The target is the antitoxin RelF from Mycobacterium tuberculosis.

Target sequence: MRILPISTIKGKLNEFVDAVSSTQDQITITKNGAPAAVLVGADEWESLQETLYWLAQPGIRESIAEADADIASGRTYGEDEIRAEFGVPRRPH

Starting antibody Fv, numbered sequentially along each chain: VH: QITLKESGPTLVKPTQTLTLTCTFSGFSLTAPWDFISWIRQPPGKALEWLASINGNDKKVYNPSLKSRLTVTKDTSKNQVVLTMTNMDPVDTATYYCARLTAMLFRYWGQGTLVTVSS VL: DIQMTQSPSSLSTSVGDRVTITCRASQDIDIVLAWYQQKPGKAPKLLIYDSSNLYSGVASRFSGSGSGTDFTFTISSLQPEDVATYFCQQTLDMPLTFGQGTKLEIK

The two are predicted to dock like this:
């Protein structure tokens, strides 16, 4: 991961675009000393978008909730969280 | 208010291992461009960067010292720990922890002098 | 590794004088260089980033210039509170490296 001011990027933009396109590395661009943008390769961006699309699918979160519901209803545990809310969020970890 | 403070022993014998703790407050270490870094300064000499660790647990070490250094963090305690093995009198220095944000050392601890002598 | 060489190593001058300190990088670092002030017994304080940009809260008598390999730090009119060691840092690449410092004193 590299962190560079925008003036440095402007002077060698082709070189930096080639670098992020050929690696999974990313470049953080600063303006006035503050992080302002991230340059990322297009293939890596597509992969991130596909992963986010998959994780946003309703069935994934619901499948986790159903496992907890089995516990609550006799051989299950858990409880009112389970049924009270369809699609109730789960702690990521 | 952002603060950093170094703690650990001030006297170490040759061959011993130094362990220093940086306790910080007023911010969380979450962004990939935000690091806690260890820097040392022998008396009257230049600063030497030792190691850095960011919020994504990326660790970077000075290659000349890498075999002797370990940096770890405990985000629940806002602490970063530096371990440096096989101490020698030439390692006598003031040791700083500092916050490196976007490659600039914006906040520094007061430093702790570590003397290595027999 | 990028080596930073600073000159002079020490400087003694009068209040009101213009002070100039130079820093040379062993390779092209564009403008990616910072300057710090360190008073005796204290941690460093950031003064200038990206070669010429004044950090927030820093007095306007401090300035910087340069690109590539040759960089200059200037105090336009030395004040008594400016007694310190000044050093540069390249911020382009790891390992992060510093100039050896310039100790500034008043005659």
């Amino acid at each position: 991961m590299r962190i560079l001011p925008i003036s440095t990027i402007k002077g060698k933009l082709n070189e930096f675009v080639d670098a992020v396109s050929s690696t999974q590395d990313q470049i953080t661009i600063t303006k006035n000393g503050a992080p302002a943008a991230v340059l990322v390769g297009a293939d890596e961006w597509e992969s991130l978008q596909e992963t986010l699309y998959w994780l946003a699918q309703p069935g994934i979160r619901e499948s986790i909730a159903e496992a907890d519901a089995d516990i609550a209803s006799g051989r299950t545990y858990g409880e009112d969280e389970i049924r009270a809310e369809f699609g109730v969020p789960r702690r990521p970890h | 208010q952002i603060t950093l403070k170094e703690s650990g022993p001030t006297l170490v014998k040759p061959t011993q291992t130094l362990t220093l703790t940086c306790t910080f407050s007023g911010f969380s270490l979450t962004a990939p461009w935000d690091f806690i870094s260890w820097i040392r300064q022998p008396p009257g000499k230049a600063l030497e960067w030792l190691a850095s660790i960011n919020g994504n647990d990326k660790k970077v070490y000075n290659p000349s010292l890498k075999s002797r250094l370990t940096v770890t963090k405990d985000t629940s305690k806002n602490q970063v720990v530096l371990t440096m093995t096989n101490m020698d009198p030439v390692d006598t220095a003031t040791y700083y922890c500092a916050r490196l944000t976007a490659m600039l050392f914006r906040y520094w601890g007061q430093g702790t002098l570590v003397t290595v002598s027999s | 590794d990028i080596q930073m060489t600073q000159s002079p190593s020490s400087l003694s001058t009068s209040v009101g004088d213009r002070v100039t300190i130079t820093c040379r990088a062993s390779q092209d670092i564009d403008i990616v260089l910072a300057w710090y002030q360190q008073k005796p017994g204290k941690a460093p304080k950031l003064l200038i980033y990206d070669s010429s940009n004044l950090y927030s809260g820093v007095a306007s008598r401090f300035s910087g210039s340069g690109s590539g390999t040759d960089f200059t730090f200037t105090i336009s009119s030395l004040q008594p509170e400016d007694v310190a060691t000044y050093f540069c840092q390249q911020t382009l690449d790891m390992p992060l490296t510093f100039g050896q410092g310039t100790k500034l004193e008043i005659k």

All structures and binding outcomes here are predictions from a modelled interface, not measurements.

## Mutant 1

Two light-chain mutations are made together, Asp50 to Met and Leu92 to Val. In the starting design, which serves as the reference, Asp50 rests against target Pro5 and Leu92 grazes target Leu4.

Against the reference, the pair is predicted to lose heavily on binding, and it is discarded. The mutant cannot be placed reliably on the target, so its contacts are unknown, and neither mutation can be blamed alone.

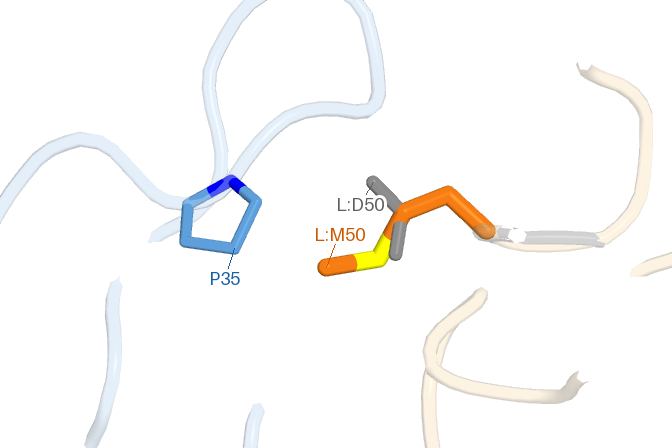
Light-chain Asp50 to Met is shown with target Pro35, the old binder laid onto the new pose (old side chain gray, new orange, target blue). Only one of the repeated predictions is pictured each time, with dashes for its possible hydrogen bonds; a bond that most other predictions lack is treated as absent in the text.

## Mutant 2

Light-chain Met94, a CDR-L3 residue with no steady target contact, is changed to Leu.

Predicted binding deteriorates, and the reference stands. Leu94 makes no lasting contact either, so the contacts do not explain the loss.

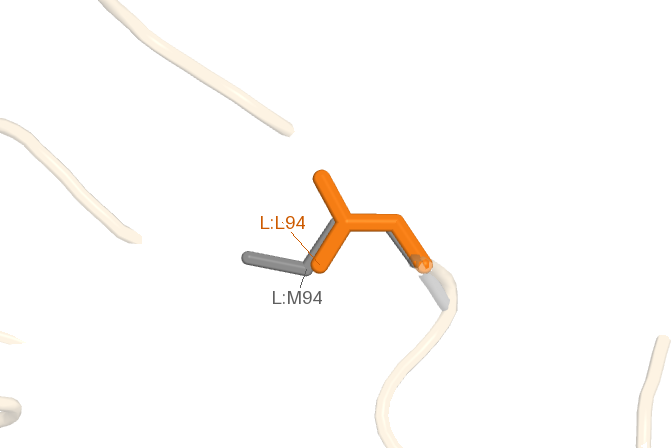
Light-chain Met94 to Leu has no target residue near enough to draw.

## Mutant 3

Light-chain Ile31 in CDR-L1 lies against target Pro5 and is changed to Gly.

This mutation is expected to make binding weaker, and it is dropped. No dependable pose emerges. Glycine removes a nonpolar side chain suited to the proline ring and makes the backbone more flexible, and either effect could be responsible.

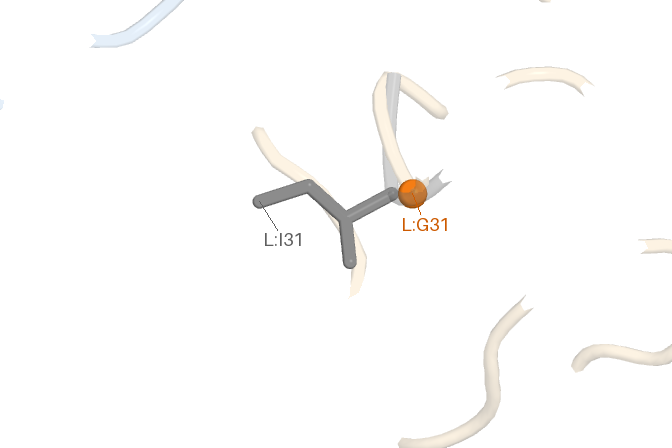
Light-chain Ile31 to Gly is shown with the old binder laid onto the new pose and no target residue in range.

## Mutant 4

Heavy-chain Ser28 in CDR-H1, which does not consistently touch the target, becomes Ala.

Computed affinity holds about steady, and the reference keeps Ser. Ala28 also lacks a stable contact, which suggests that the hydroxyl group matters little here.

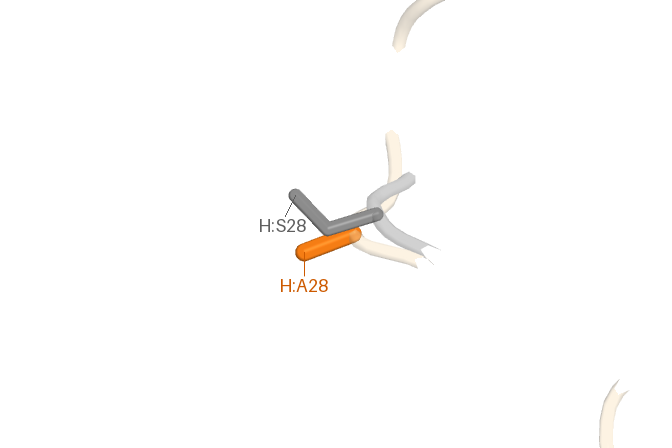
Heavy-chain Ser28 to Ala has no target residue near enough to draw.

## Mutant 5

Heavy-chain Ala102 in CDR-H3 sits against target Pro35 and is changed to Tyr.

After this mutation, the binder is predicted to show a large loss in affinity, so Ala stays. The model finds no convincing pose. An aromatic ring probably cannot fit the space that a methyl group occupies.

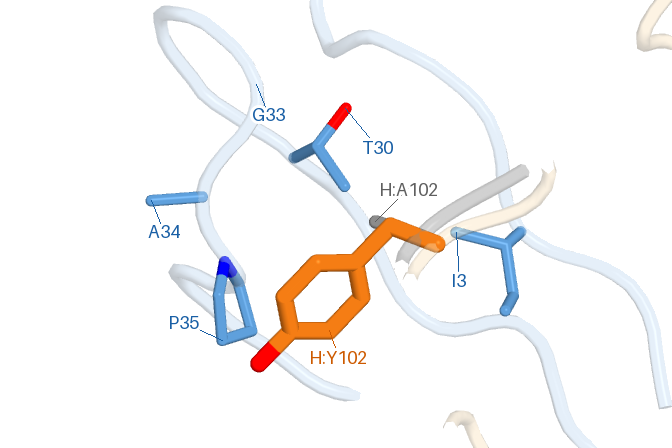
Heavy-chain Ala102 to Tyr is shown with target Ile3, Thr30, Gly33, Ala34 and Pro35.

## Mutant 6

Heavy-chain Trp33 to Tyr is combined with light-chain Asp30 to Ser. Trp33, in CDR-H1, covers target Thr28 and Pro35, while Asp30, in CDR-L1, touches target Thr8 and hydrogen-bonds to it.

As far as modelled binding goes, the pair is severely detrimental, and it is rejected. The pose is too uncertain to interpret. Both side chains shrink and may fit their partners less well, but their effects cannot be separated here.

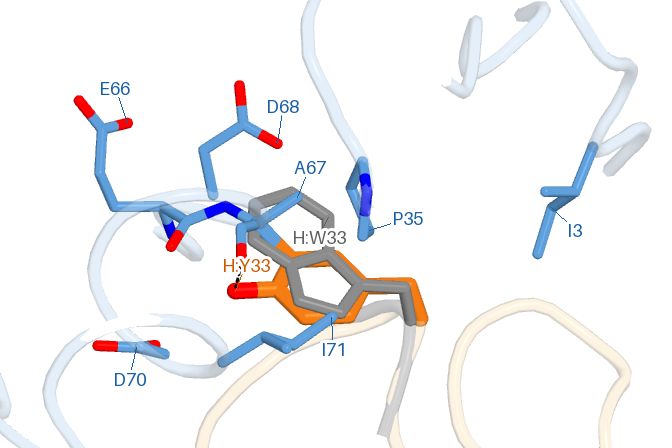
Heavy-chain Trp33 to Tyr is shown with target Ile3, Pro35, Glu66, Ala67, Asp68, Asp70 and Ile71, the old binder laid onto the new pose.

## Mutant 7

Heavy-chain Trp33, the partner of target Thr28 and Pro35, is now changed to Ile on its own.

The mutant is predicted to lose to the reference by a wide margin and is set aside. It has no trustworthy pose. Since isoleucine is also hydrophobic, the position seems to need something more, probably the broad, flat face of the indole ring.

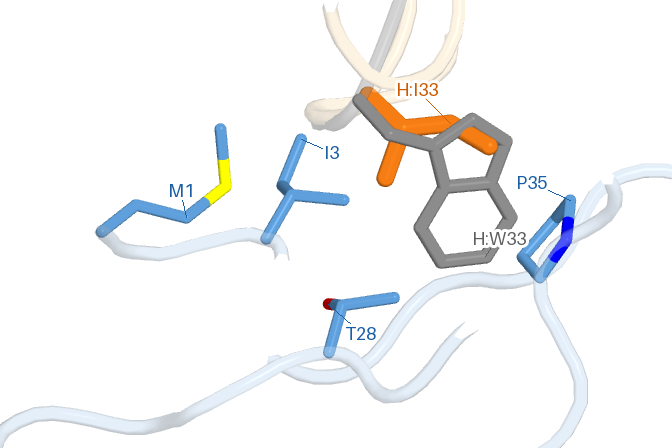
Heavy-chain Trp33 to Ile is shown with target Met1, Ile3, Thr28 and Pro35, the old binder laid onto the new pose.

## Mutant 8

Light-chain Val32 in CDR-L1, another neighbour of target Pro5, becomes Pro.

Modelled binding deteriorates sharply, and Val is retained. No reliable complex is obtained. Proline restricts the backbone and removes an amide hydrogen, so it may distort the loop that meets target Pro5 and Thr8.

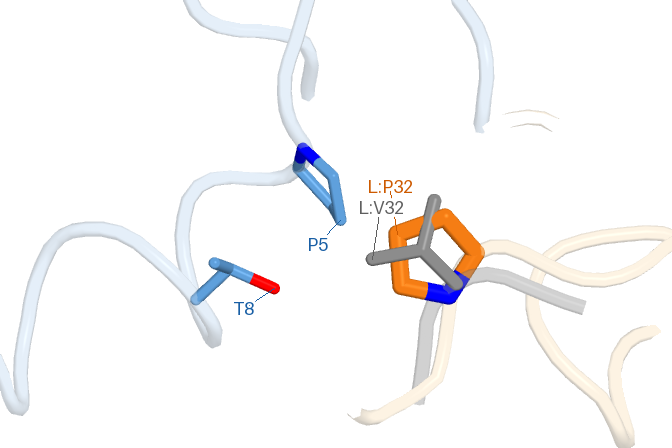
Light-chain Val32 to Pro is shown with target Pro5 and Thr8.

## Mutant 9

Heavy-chain Ala102, which abuts target Pro35, is changed to Ser.

The mutation is expected to make binding much weaker and is not kept. The binder's placement is again uncertain. Serine is only slightly larger than alanine, but its hydroxyl is costly to bury without a partner. Together with the Tyr result, this suggests a site that needs a side chain both small and nonpolar.

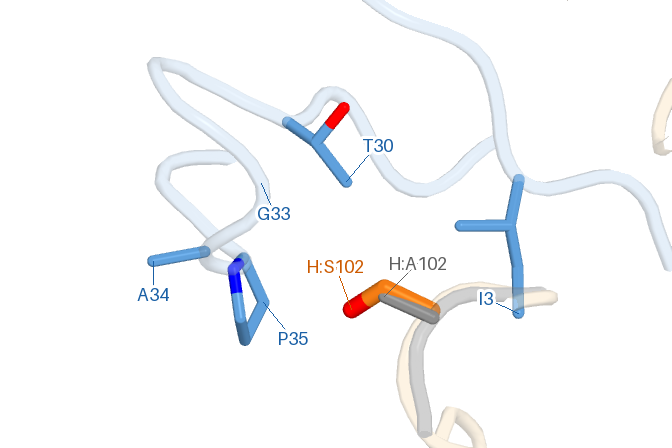
Heavy-chain Ala102 to Ser is shown with target Ile3, Thr30, Gly33, Ala34 and Pro35.

## Mutant 10

Heavy-chain Pro32 to Ser, in CDR-H1, is paired with light-chain Val32 to Pro. The original residues touch target Met1 and Pro5, respectively.

With these mutations, predicted affinity falls, and the reference is unchanged. The new light-chain Pro32 still meets target Pro5, but heavy-chain Ser32 only brushes target Met1, and heavy-chain Trp33 loses target Thr28. Removing the heavy-chain proline may loosen the loop that positions Trp33. The loss is nevertheless milder than with light-chain Val32 to Pro alone, so the serine cannot be assumed harmful.

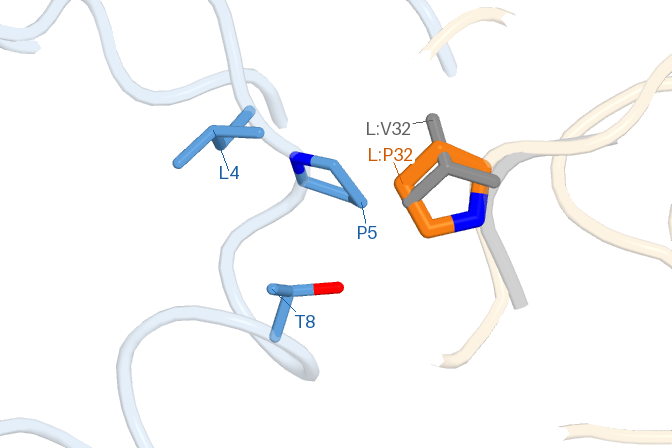
Light-chain Val32 to Pro is shown with target Leu4, Pro5 and Thr8.

## Mutant 11

Heavy-chain Thr101 to Tyr, in CDR-H3, is combined with light-chain Met94 to Leu. Neither original residue holds a steady contact with the target.

After these mutations, the binder is predicted to gain affinity, and it becomes the reference with both carried forward. Tyr101 reaches target Pro35, while Leu94 still has no stable partner. Because Leu94 alone is unfavorable in mutant 2, the gain probably comes from the tyrosine, whose aromatic face is well suited to a proline ring. Placement matters, since the same side chain at neighbouring position 102 gives a large predicted loss.

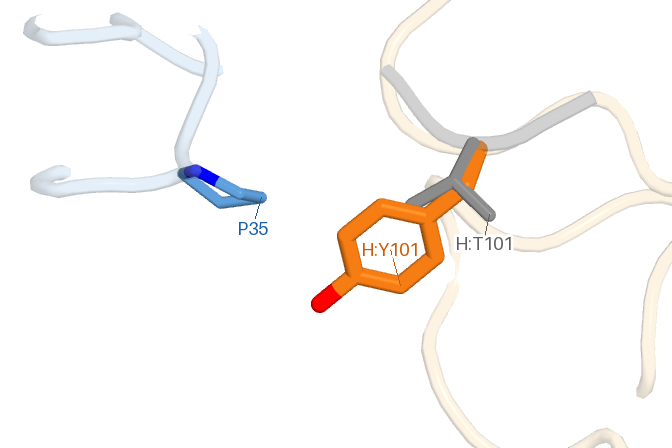
Heavy-chain Thr101 to Tyr is shown with target Pro35.

## Mutant 12

Light-chain Tyr49, a framework residue, is changed to Asn. The tyrosine lies along the target loop at Asn32 and Gly33 and hydrogen-bonds to the Asn32 backbone.

For predicted binding, the mutation is detrimental, and Tyr stays. Asn49 only skims those residues, and the hydrogen bond is gone. Asparagine can form such bonds but appears too short to do so here.

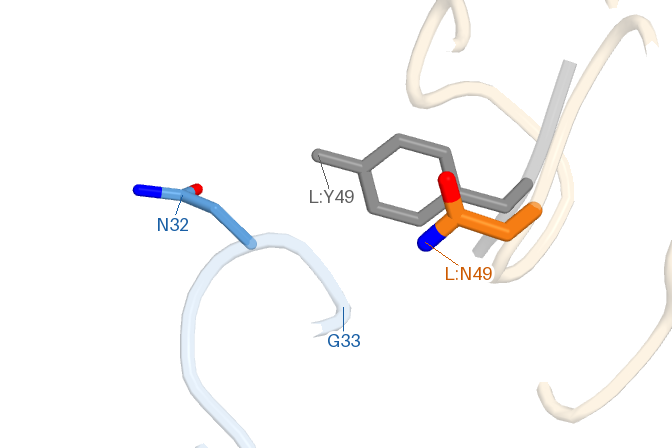
Light-chain Tyr49 to Asn is shown with target Asn32 and Gly33.

## Mutant 13

Heavy-chain Phe105, a CDR-H3 residue without a persistent target contact, becomes Leu.

Against the reference, this mutant is predicted to win narrowly on binding, and it takes over as the reference. Leu105 has no steady contact either, leaving the small gain unexplained. A subtle adjustment of the loop is one possibility.

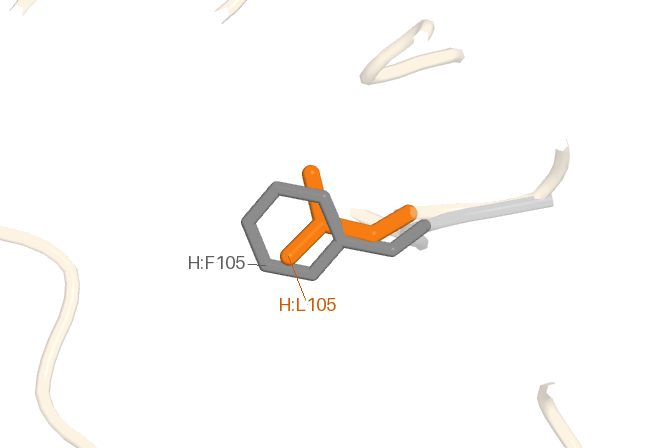
Heavy-chain Phe105 to Leu has no target residue near enough to draw.

## Mutant 14

Heavy-chain Trp33 to Tyr and light-chain Asp30 to Ser are made in the updated reference. Here Trp33 touches target Ile3 as well as Thr28 and Pro35, and Asp30 still contacts and hydrogen-bonds to target Thr8.

Computed binding deteriorates, and neither mutation is kept. Ser30 preserves the packing and the hydrogen bond at Thr8. Tyr33 keeps Ile3 and Pro35 but loses Thr28, while heavy-chain Lys58 picks up target Met1. The smaller ring is a plausible cause, although the pair does not isolate it.

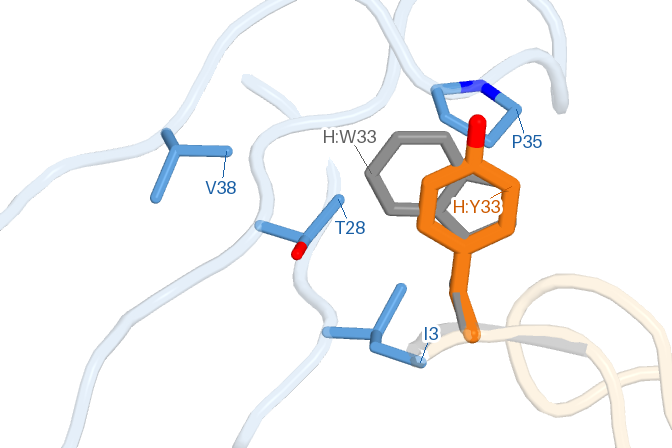
Heavy-chain Trp33 to Tyr is shown with target Ile3, Thr28, Pro35 and Val38.

## Mutant 15

Light-chain Pro95 in CDR-L3, which has no regular contact with the target, is changed to Val.

Adding this mutation is expected to make binding tighter, and the mutant becomes the reference. Val95 does not itself engage the target, but heavy-chain Lys58 in CDR-H2 now lies against target Met1. The effect is probably indirect, perhaps through a change in how CDR-L3 sits against the heavy chain. The Lys58 contact also appears in mutant 14, so it does not guarantee a gain.

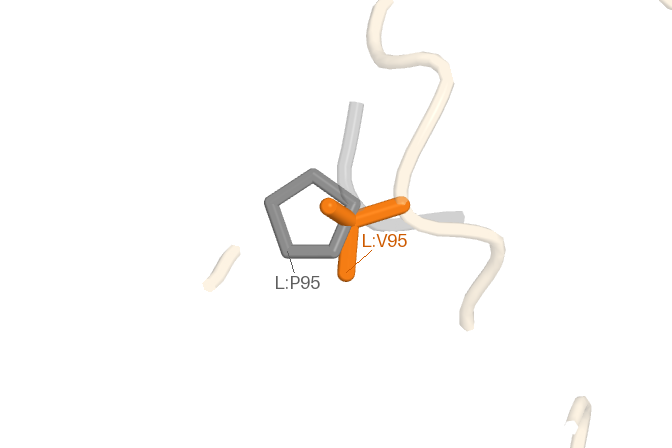
Light-chain Pro95 to Val has no target residue near enough to draw.

## Mutant 16

Heavy-chain Trp33 to Tyr is made alone. In the reference, the tryptophan spans target Ile3, Thr28 and Pro35.

Predicted affinity falls, and Trp is retained. Tyr33 touches the same residues, but the surroundings shift. Heavy-chain Phe35 and Lys58 lose target Met1, which instead meets light-chain Leu92, and Lys58 comes against target Arg2, bringing like charges together. Losing Thr28, as in mutant 14, is therefore not necessary for a decline. More likely, the smaller ring fills this surface less well and lets the target's N-terminus settle less favorably.

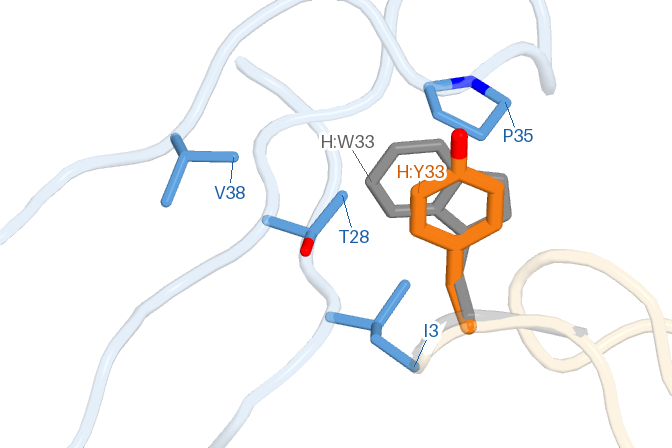
Heavy-chain Trp33 to Tyr is shown with target Ile3, Thr28, Pro35 and Val38.

## The design and its interface

The best design overall is mutant 15, which carries heavy-chain Thr101 to Tyr and Phe105 to Leu with light-chain Met94 to Leu and Pro95 to Val. It is predicted to bind far better than the starting design, and confidence in its modelled interface is moderate.

Final sequence: VH: QITLKESGPTLVKPTQTLTLTCTFSGFSLTAPWDFISWIRQPPGKALEWLASINGNDKKVYNPSLKSRLTVTKDTSKNQVVLTMTNMDPVDTATYYCARLYAMLLRYWGQGTLVTVSS VL: DIQMTQSPSSLSTSVGDRVTITCRASQDIDIVLAWYQQKPGKAPKLLIYDSSNLYSGVASRFSGSGSGTDFTFTISSLQPEDVATYFCQQTLDLVLTFGQGTKLEIK

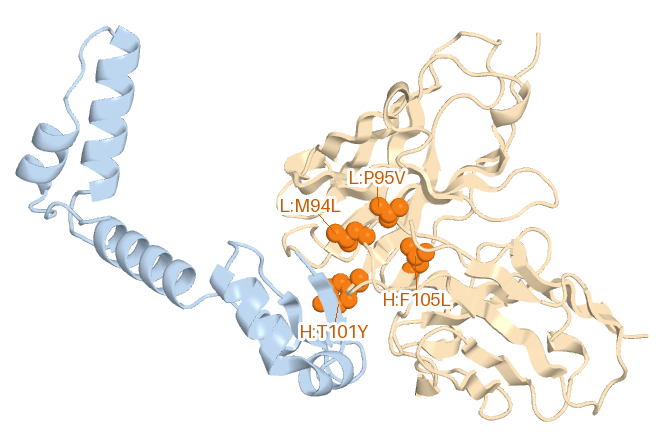
The whole final complex is shown with the target pale blue, the binder pale orange and the side chains that differ from the start as orange spheres.

The predictions favor a binder that fits closely around target Pro35 and Pro5. The heavy chain serves Pro35 with the broad ring of Trp33, which also covers target Ile3 and Thr28, an aromatic Tyr101 and a small, nonpolar Ala102. Heavy-chain Met103 adds packing at target Ile3, as do Phe35 and Lys58 at target Met1. Light-chain Ile31, Val32 and Asp50 surround Pro5, with branched nonpolar side chains preferred at 31 and 32 over the alternatives tried.

Hydrogen bonds complete the site. Light-chain Tyr49 and heavy-chain Arg106 have the length to reach the target backbone at Asn32 and Gly33, respectively, and light-chain Asp30 supplies a polar partner for target Thr8.

The predictions argue against shrinking heavy-chain Trp33 or light-chain Tyr49, adding bulk or polarity at heavy-chain Ala102, placing Gly at light-chain 31 or Pro at light-chain 32, and combining light-chain Met50 with Val92. They favor keeping the established contacts, extending the packing around target Pro35, and testing loop positions without direct contacts, where heavy-chain Leu105 helps slightly and light-chain Val95 more plainly.